Interviewer: The starting design is a nanobody against Tai4, a type VI secretion amidase immunity protein from Enterobacterales.

The target is: MKIRLLILMLLITSQSWGRQQTPREQAKQMAEAACLFQYEVINSRFTLGFPEEKAIQTSTIILTNYLEKNKKIAGDKFLSSIQRNIISQLRELEVNKEAVQQLKSPPLDFKDKFLSSCNGMKTEQLEAMHVFD

The nanobody is: EVQLVESGGGVVQPGRSLRLSCAASGSKFRHYALHWVRQAPGKGLEWIGNIIGFMEPMYNPSLKSLVTISRDDSTNTLYLQMNSLRAEDTAIYYCARSFFFRSRFGYWGKGTLVTVSS

The predicted pose of the binder on its target:
């Protein structure tokens, strides 16, 4: 009797944790982390002038600290996916000399505007997933 | 569903100016990179330029002196101003949307024809 009541109480508390993070809410938080990582890599590479490898390395530390502070576990597939995506993006960006020139001296509000746009884009993508389910 | 619709094309004389519009539905332009691309008869696609909300507009260097890209986020509309039009500017003009620094476009309009002719 006591063991089954304890198991029921554990299931209730575990269900409480599950209700705090739906799959959509978890996807939104991970998308926000991806937006932060993307900003940090671009800033490190083009504003601070770091080589690509160092820009990714330092930004990965920032991402990892953000995920740990928010009690998230970043799997190897997630990290590899966003790193591969940003490497591809950096190489496309690097051939755009006008964009690179602007990124050397961005306006003071660049970070806030970048994150607002990136998060808005991700929110639209998440809402579109509901239309296709 | 996302739709992009270009308008403002037509027949114009050389030396004149023309403004093209691109209206979006189903998505907010302020969150994306927005592009103008054209295709002259018998030629490949030519990128004209783009605008991203946190950067100044960027242009194909060969067209930079002839075009201006702008947008109005309140009406969800992208504009292309073209000046001093020449016969070689005869083309179908497309608007397109991508993720920020990507050159692969997820959505395209049907295009609007501009004919520059005497």

How does it sit?

Designer: Every structure and outcome here is a computed view of the interface, with nothing measured in a lab. Numbering runs sequentially along each chain, without an antibody scheme. CDR1 lies against the target's G120, M121 and E124. CDR2 spans the target's E98 to S117, and CDR3 sets three phenylalanines against its helices while reaching its N85, S88 and E92.

Interviewer: Take the binder mutations F54→V and P57→V, in CDR2. F54 rests against the target's F110, K113, F114 and S117; P57 grazes its E98 and Q102. How does this mutant stack up against the start?

Designer: Far behind in predicted binding, with no reliable placement. Valine probably cannot fill the ring's space, and losing proline may loosen the loop, but the effects cannot be separated.

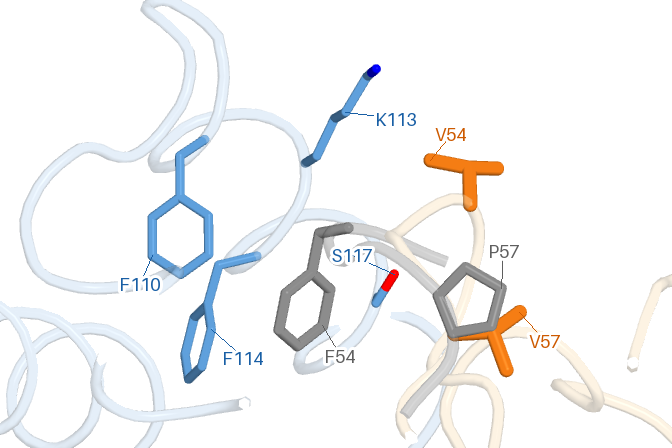
F54→V and P57→V overlaid on the starting pose, with old side chains gray, new ones orange and target F110, K113, F114 and S117 blue. Only one of the repeated predictions is pictured each time, with dashes for its possible hydrogen bonds; the description keeps to bonds found in a majority of the models.

Interviewer: Binder E56 leans on target Q102 and makes a backbone hydrogen bond to it. If we make E56→H with P57→R next door, do we lose affinity?

Designer: Yes, predicted affinity falls sharply, and no trustworthy pose emerges. Both mutants so far lose P57, which may shape the loop, though neither isolates it.

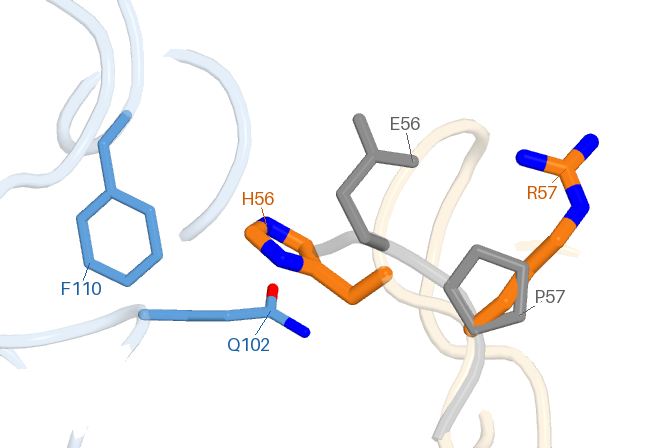
E56→H and P57→R overlaid on the starting pose, near target Q102 and F110.

Interviewer: In CDR3, R102 hydrogen-bonds to the target's N85 and S88, lies along Q89 and forms a salt bridge with E92. Assess whether R102→Y, with E56→S beside target Q102, damages binding.

Designer: It does; modelled binding suffers badly, leaving the pose uncertain. Tyrosine cannot replace arginine's charge, though either mutation could contribute.

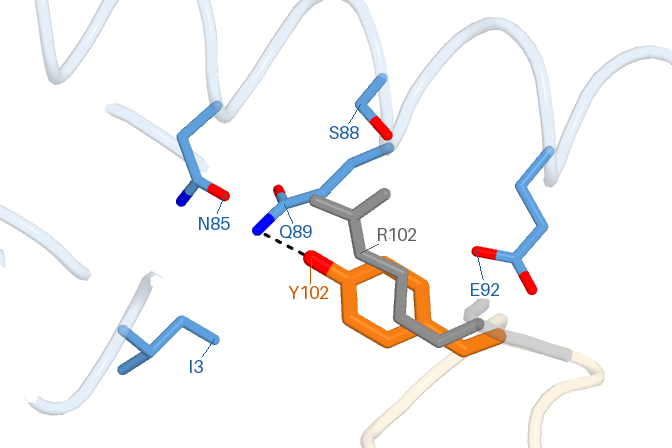
R102→Y with target N85, S88, Q89 and E92.

Interviewer: R30, in CDR1, only brushes target S117. Does R30→S leave binding intact?

Designer: Yes, essentially untouched in the prediction. Serine brushes the same residue, so the long, charged side chain seems dispensable. The start remains the incumbent.

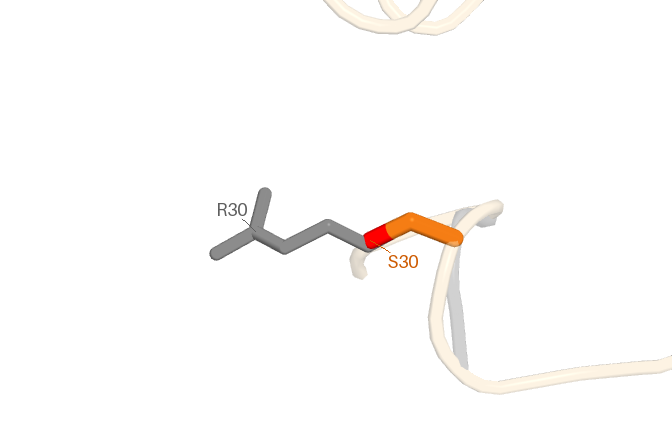
R30→S, with no target residue close enough to draw.

Interviewer: Neither G53 in CDR2 nor G106 in CDR3 holds a steady target contact. Do G53→P and G106→D render the binder less effective?

Designer: No, it is predicted to be more effective, and this mutant becomes the incumbent. P53 settles against target S117, while D106 finds no lasting partner. Proline may add surface and stiffen CDR2, but the credit belongs to the pair.

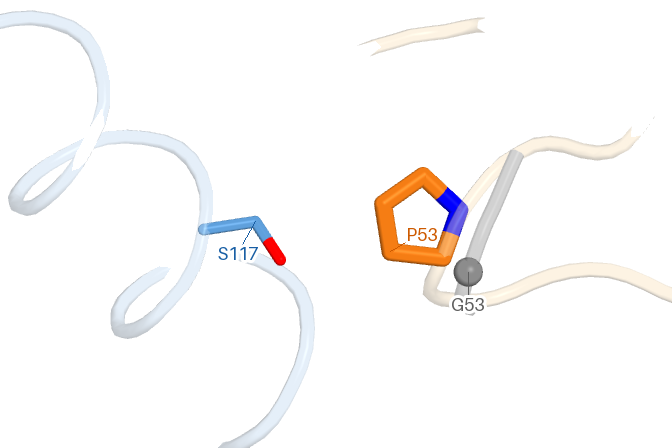
G53→P beside target S117.

Interviewer: Binder R102 still engages the target's N85, S88, Q89 and E92. Characterise the outcome of R102→Y alone.

Designer: Impaired binding, as modelled. Tyrosine keeps only the contact with target Q89. The missing salt bridge and hydrogen bonds probably outweigh the contacts gained elsewhere.

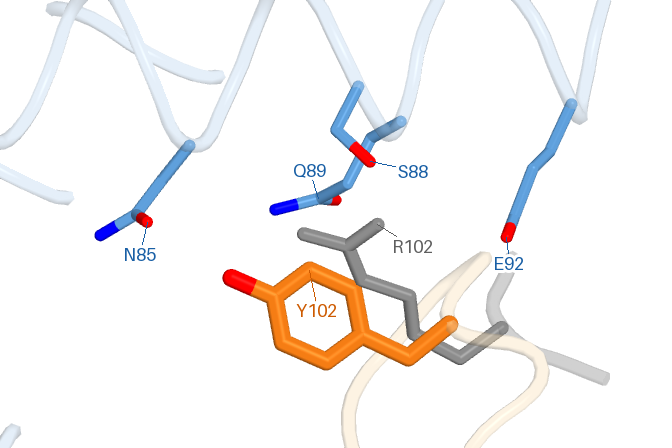
R102→Y among target N85, S88, Q89 and E92.

Interviewer: Binder R30 now makes a backbone hydrogen bond to target S117, and binder M58 lies against target E98 and A99. How does R30→S with M58→I compare with the incumbent?

Designer: Ahead of it in predicted binding, so both carry forward. S30 keeps the backbone bond, I58 also reaches target N96, and binder R97 gains a salt bridge with target E124. Since R30→S alone is neutral in the starting design, a snugger fit by branched isoleucine is plausible, though it is never tested separately.

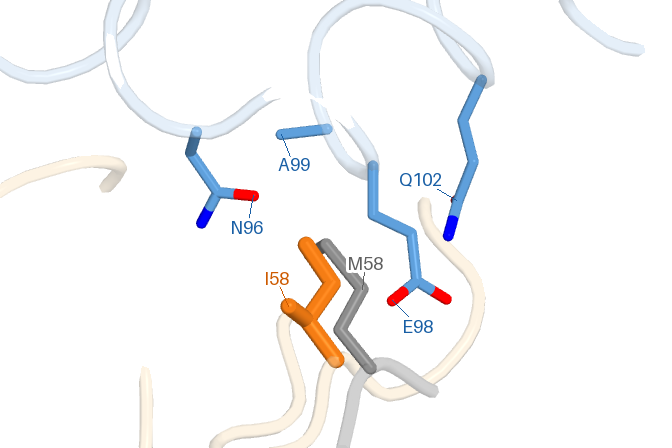
M58→I with target N96, E98, A99 and Q102.

Interviewer: Binder H31 touches target G120 and M121. In CDR3, F100 covers target S117 and C118, with a backbone hydrogen bond to Q89. Do H31→I and F100→I cost affinity?

Designer: Yes, computed affinity drops steeply, and the nanobody has no dependable pose. Isoleucine may be a poor substitute for a flat ring at either site, or both.

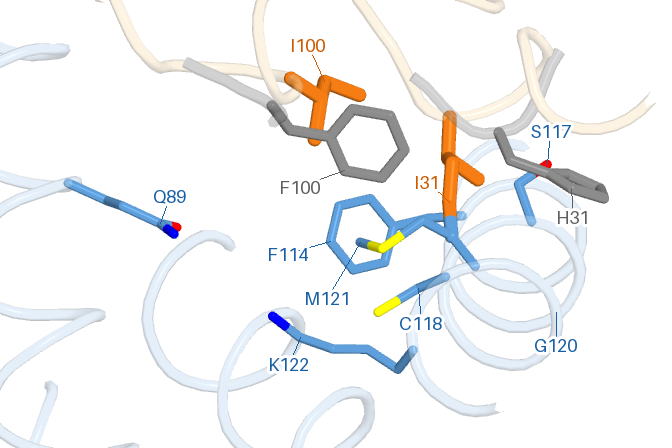
H31→I and F100→I near target Q89, S117, C118, G120 and M121.

Interviewer: Binder F54 still sits against target F110, K113, F114 and S117. Assess whether F54→Y damages binding.

Designer: It does; predicted binding suffers greatly. Tyrosine keeps those neighbours except S117. Elsewhere, binder Y32 loses a hydrogen bond to target Q125, and binder R97 its salt bridge. The added hydroxyl may fit poorly in this largely nonpolar patch.

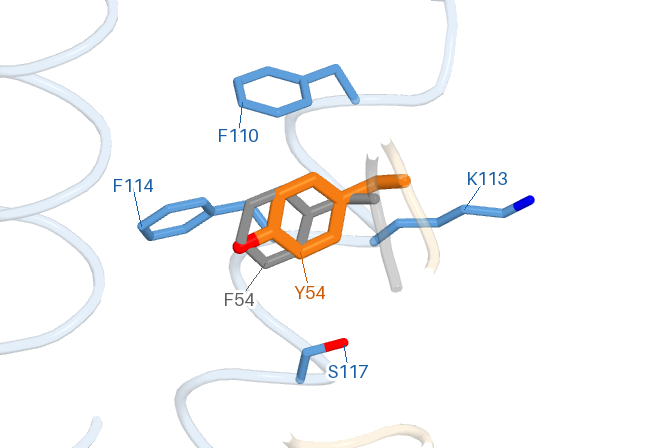
F54→Y against target F110, K113, F114 and S117.

Interviewer: Does E56→Y, at the binder's contact with target Q102, leave binding intact?

Designer: Yes, modelled binding hardly moves, and the incumbent stays. Tyrosine keeps both the packing and the backbone hydrogen bond, which presumably needs no particular side chain.

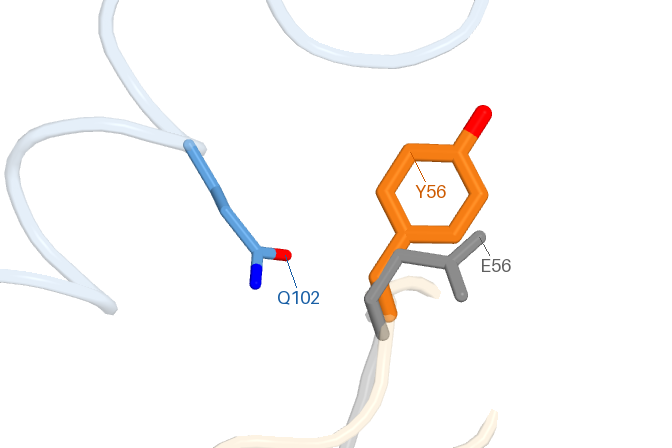
E56→Y beside target Q102.

Interviewer: In CDR3, F99 rests on target M121 and Q125, while R102 holds its polar network around target E92. Do F99→I and R102→F make the binder less effective?

Designer: Yes, far less effective, by prediction. I99 retains only target M121. F102 lies against target S88, Q89 and E92 without hydrogen bonds or a salt bridge. Packing probably cannot replace those bonds, though the smaller residue at 99 may also matter.

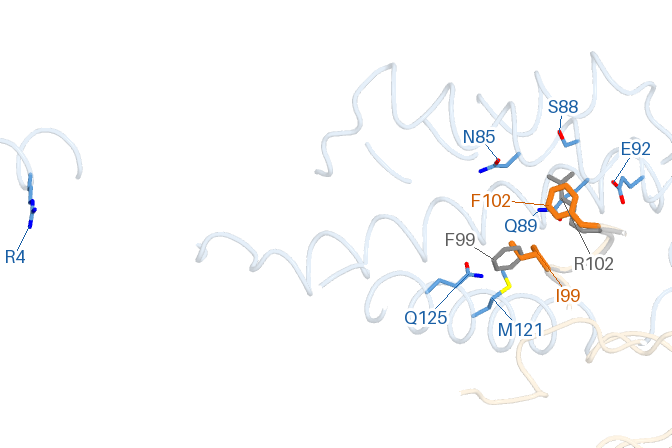
R102→F and F99→I with target S88, Q89, E92, M121 and Q125.

Interviewer: Binder P57 skims target E98 and Q102, and binder I58 meets target N96, E98 and A99. Where does P57→D with I58→L stand against the incumbent?

Designer: Far behind on computed binding. L58 loses target N96, and D57 only skims Q102. Aspartate might loosen the loop or be repelled by target E98, and leucine's shape may add to the cost.

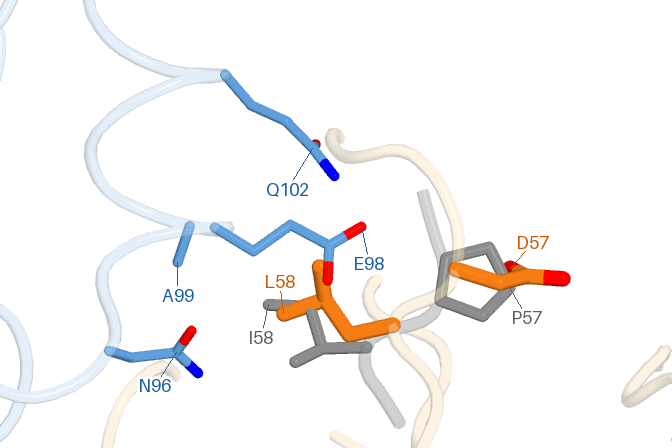
I58→L and P57→D near target N96, E98, A99 and Q102.

Interviewer: I52, in CDR2, has no stable target contact. If we make I52→H, do we lose affinity?

Designer: No, we gain predicted affinity, and this is the new incumbent. H52 has no stable target contact either. Binder H31 gains a hydrogen bond to target E124, while binder F54 and M55 lose target S117 and L103, respectively. The contacts don't clearly explain the gain; loop shape might.

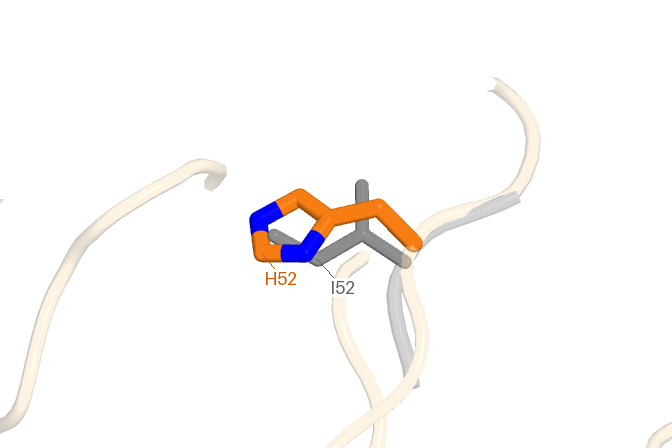
I52→H, with no target residue near enough to show.

Interviewer: Assess whether R102→I, replacing the binder's link to target N85, S88, Q89 and E92, damages binding.

Designer: It does; modelled binding weakens. Isoleucine touches only target Q89, and seems too short and nonpolar for this site.

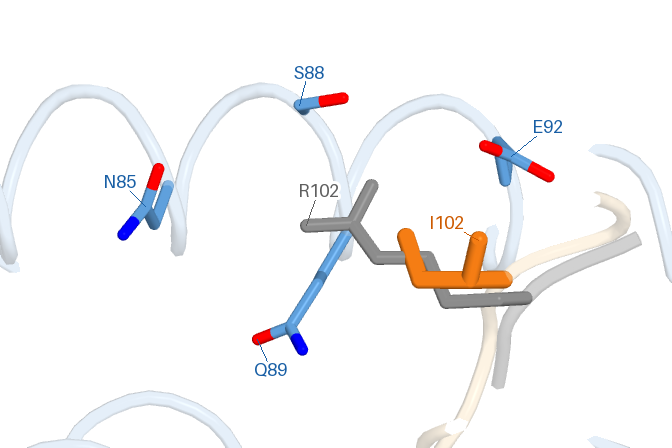
R102→I with target N85, S88, Q89 and E92.

Interviewer: Binder H31 now hydrogen-bonds to target E124 and the G120 backbone, and touches M121. Does H31→I, with R102→K at the salt bridge to target E92, leave binding intact?

Designer: No, predicted binding is severely impaired, with no convincing placement. Isoleucine cannot make histidine's side-chain hydrogen bonds, and lysine keeps the charge but lacks arginine's broad bonding group. Either loss could be responsible.

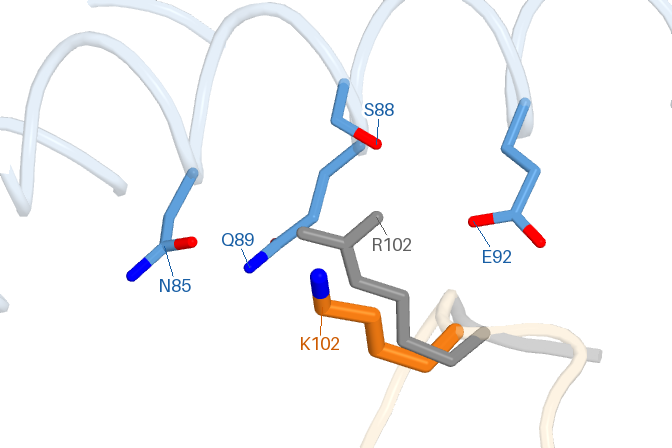
R102→K near target N85, S88, Q89 and E92.

Interviewer: E56→R reverses the binder's charge beside target Q102. Is it less effective?

Designer: No, about equally effective in the prediction, so the incumbent stands. Arginine preserves the backbone bond and packing, suggesting that charge matters little here.

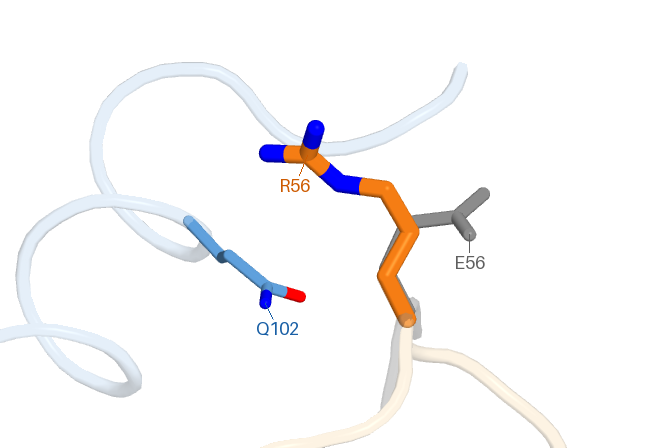
E56→R beside target Q102.

Interviewer: Binder F100 lies over target S117 and C118, with its backbone bond to Q89. Characterise the outcome of F100→G.

Designer: Greatly impaired binding, as computed. Glycine makes only glancing contact with target Q89 and M121, and CDR1's hydrogen bonds rearrange. Removing the ring probably leaves a gap and a floppier loop.

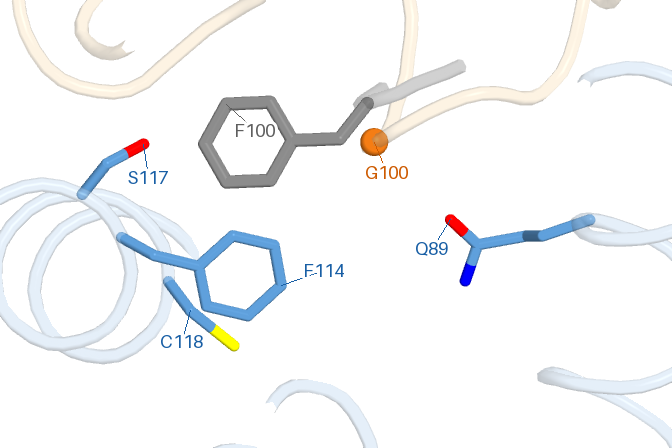
F100→G with target Q89, F114, S117 and C118.

Interviewer: Which design comes out best?

Designer: The one carrying R30→S, I52→H, G53→P, M58→I and G106→D. It is predicted to bind far better than the start, with a confidently modelled interface.

Its sequence is: EVQLVESGGGVVQPGRSLRLSCAASGSKFSHYALHWVRQAPGKGLEWIGNIHPFMEPIYNPSLKSLVTISRDDSTNTLYLQMNSLRAEDTAIYYCARSFFFRSRFDYWGKGTLVTVSS

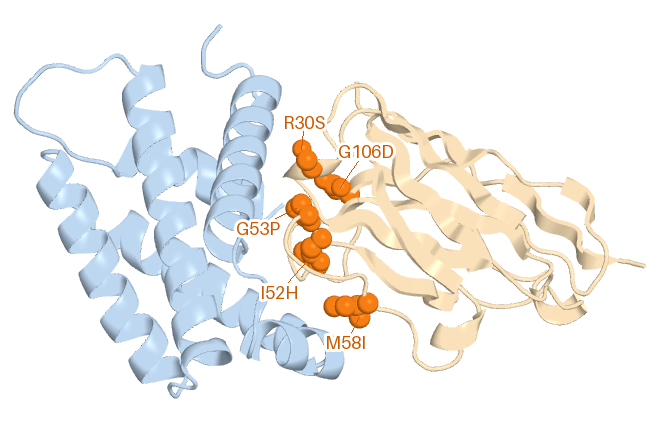
The whole final complex, target pale blue and binder pale orange, with side chains that differ from the start as orange spheres.

Interviewer: What does this target want from a binder?

Designer: The predictions favor phenylalanine at binder position 54, against target F110, K113 and F114, and at 100, over target S117 and C118. They favor arginine at 102, pairing with target E92 and hydrogen-bonding to N85 and S88. Around these, the best design has H31 and Y32 bonding to target E124, and I58 against target E98 and A99. H52, and P53 together with D106, are also favored, perhaps for loop shape.

Binder position 30 accepts serine, and 56 accepts tyrosine or arginine, apparently because their hydrogen bonds use the backbone. The predictions argue against adding a hydroxyl at 54, stripping the ring from 100 or putting aromatic or aliphatic residues at 102. Replacing P57 or H31 also looks risky, although that evidence comes only from paired mutations.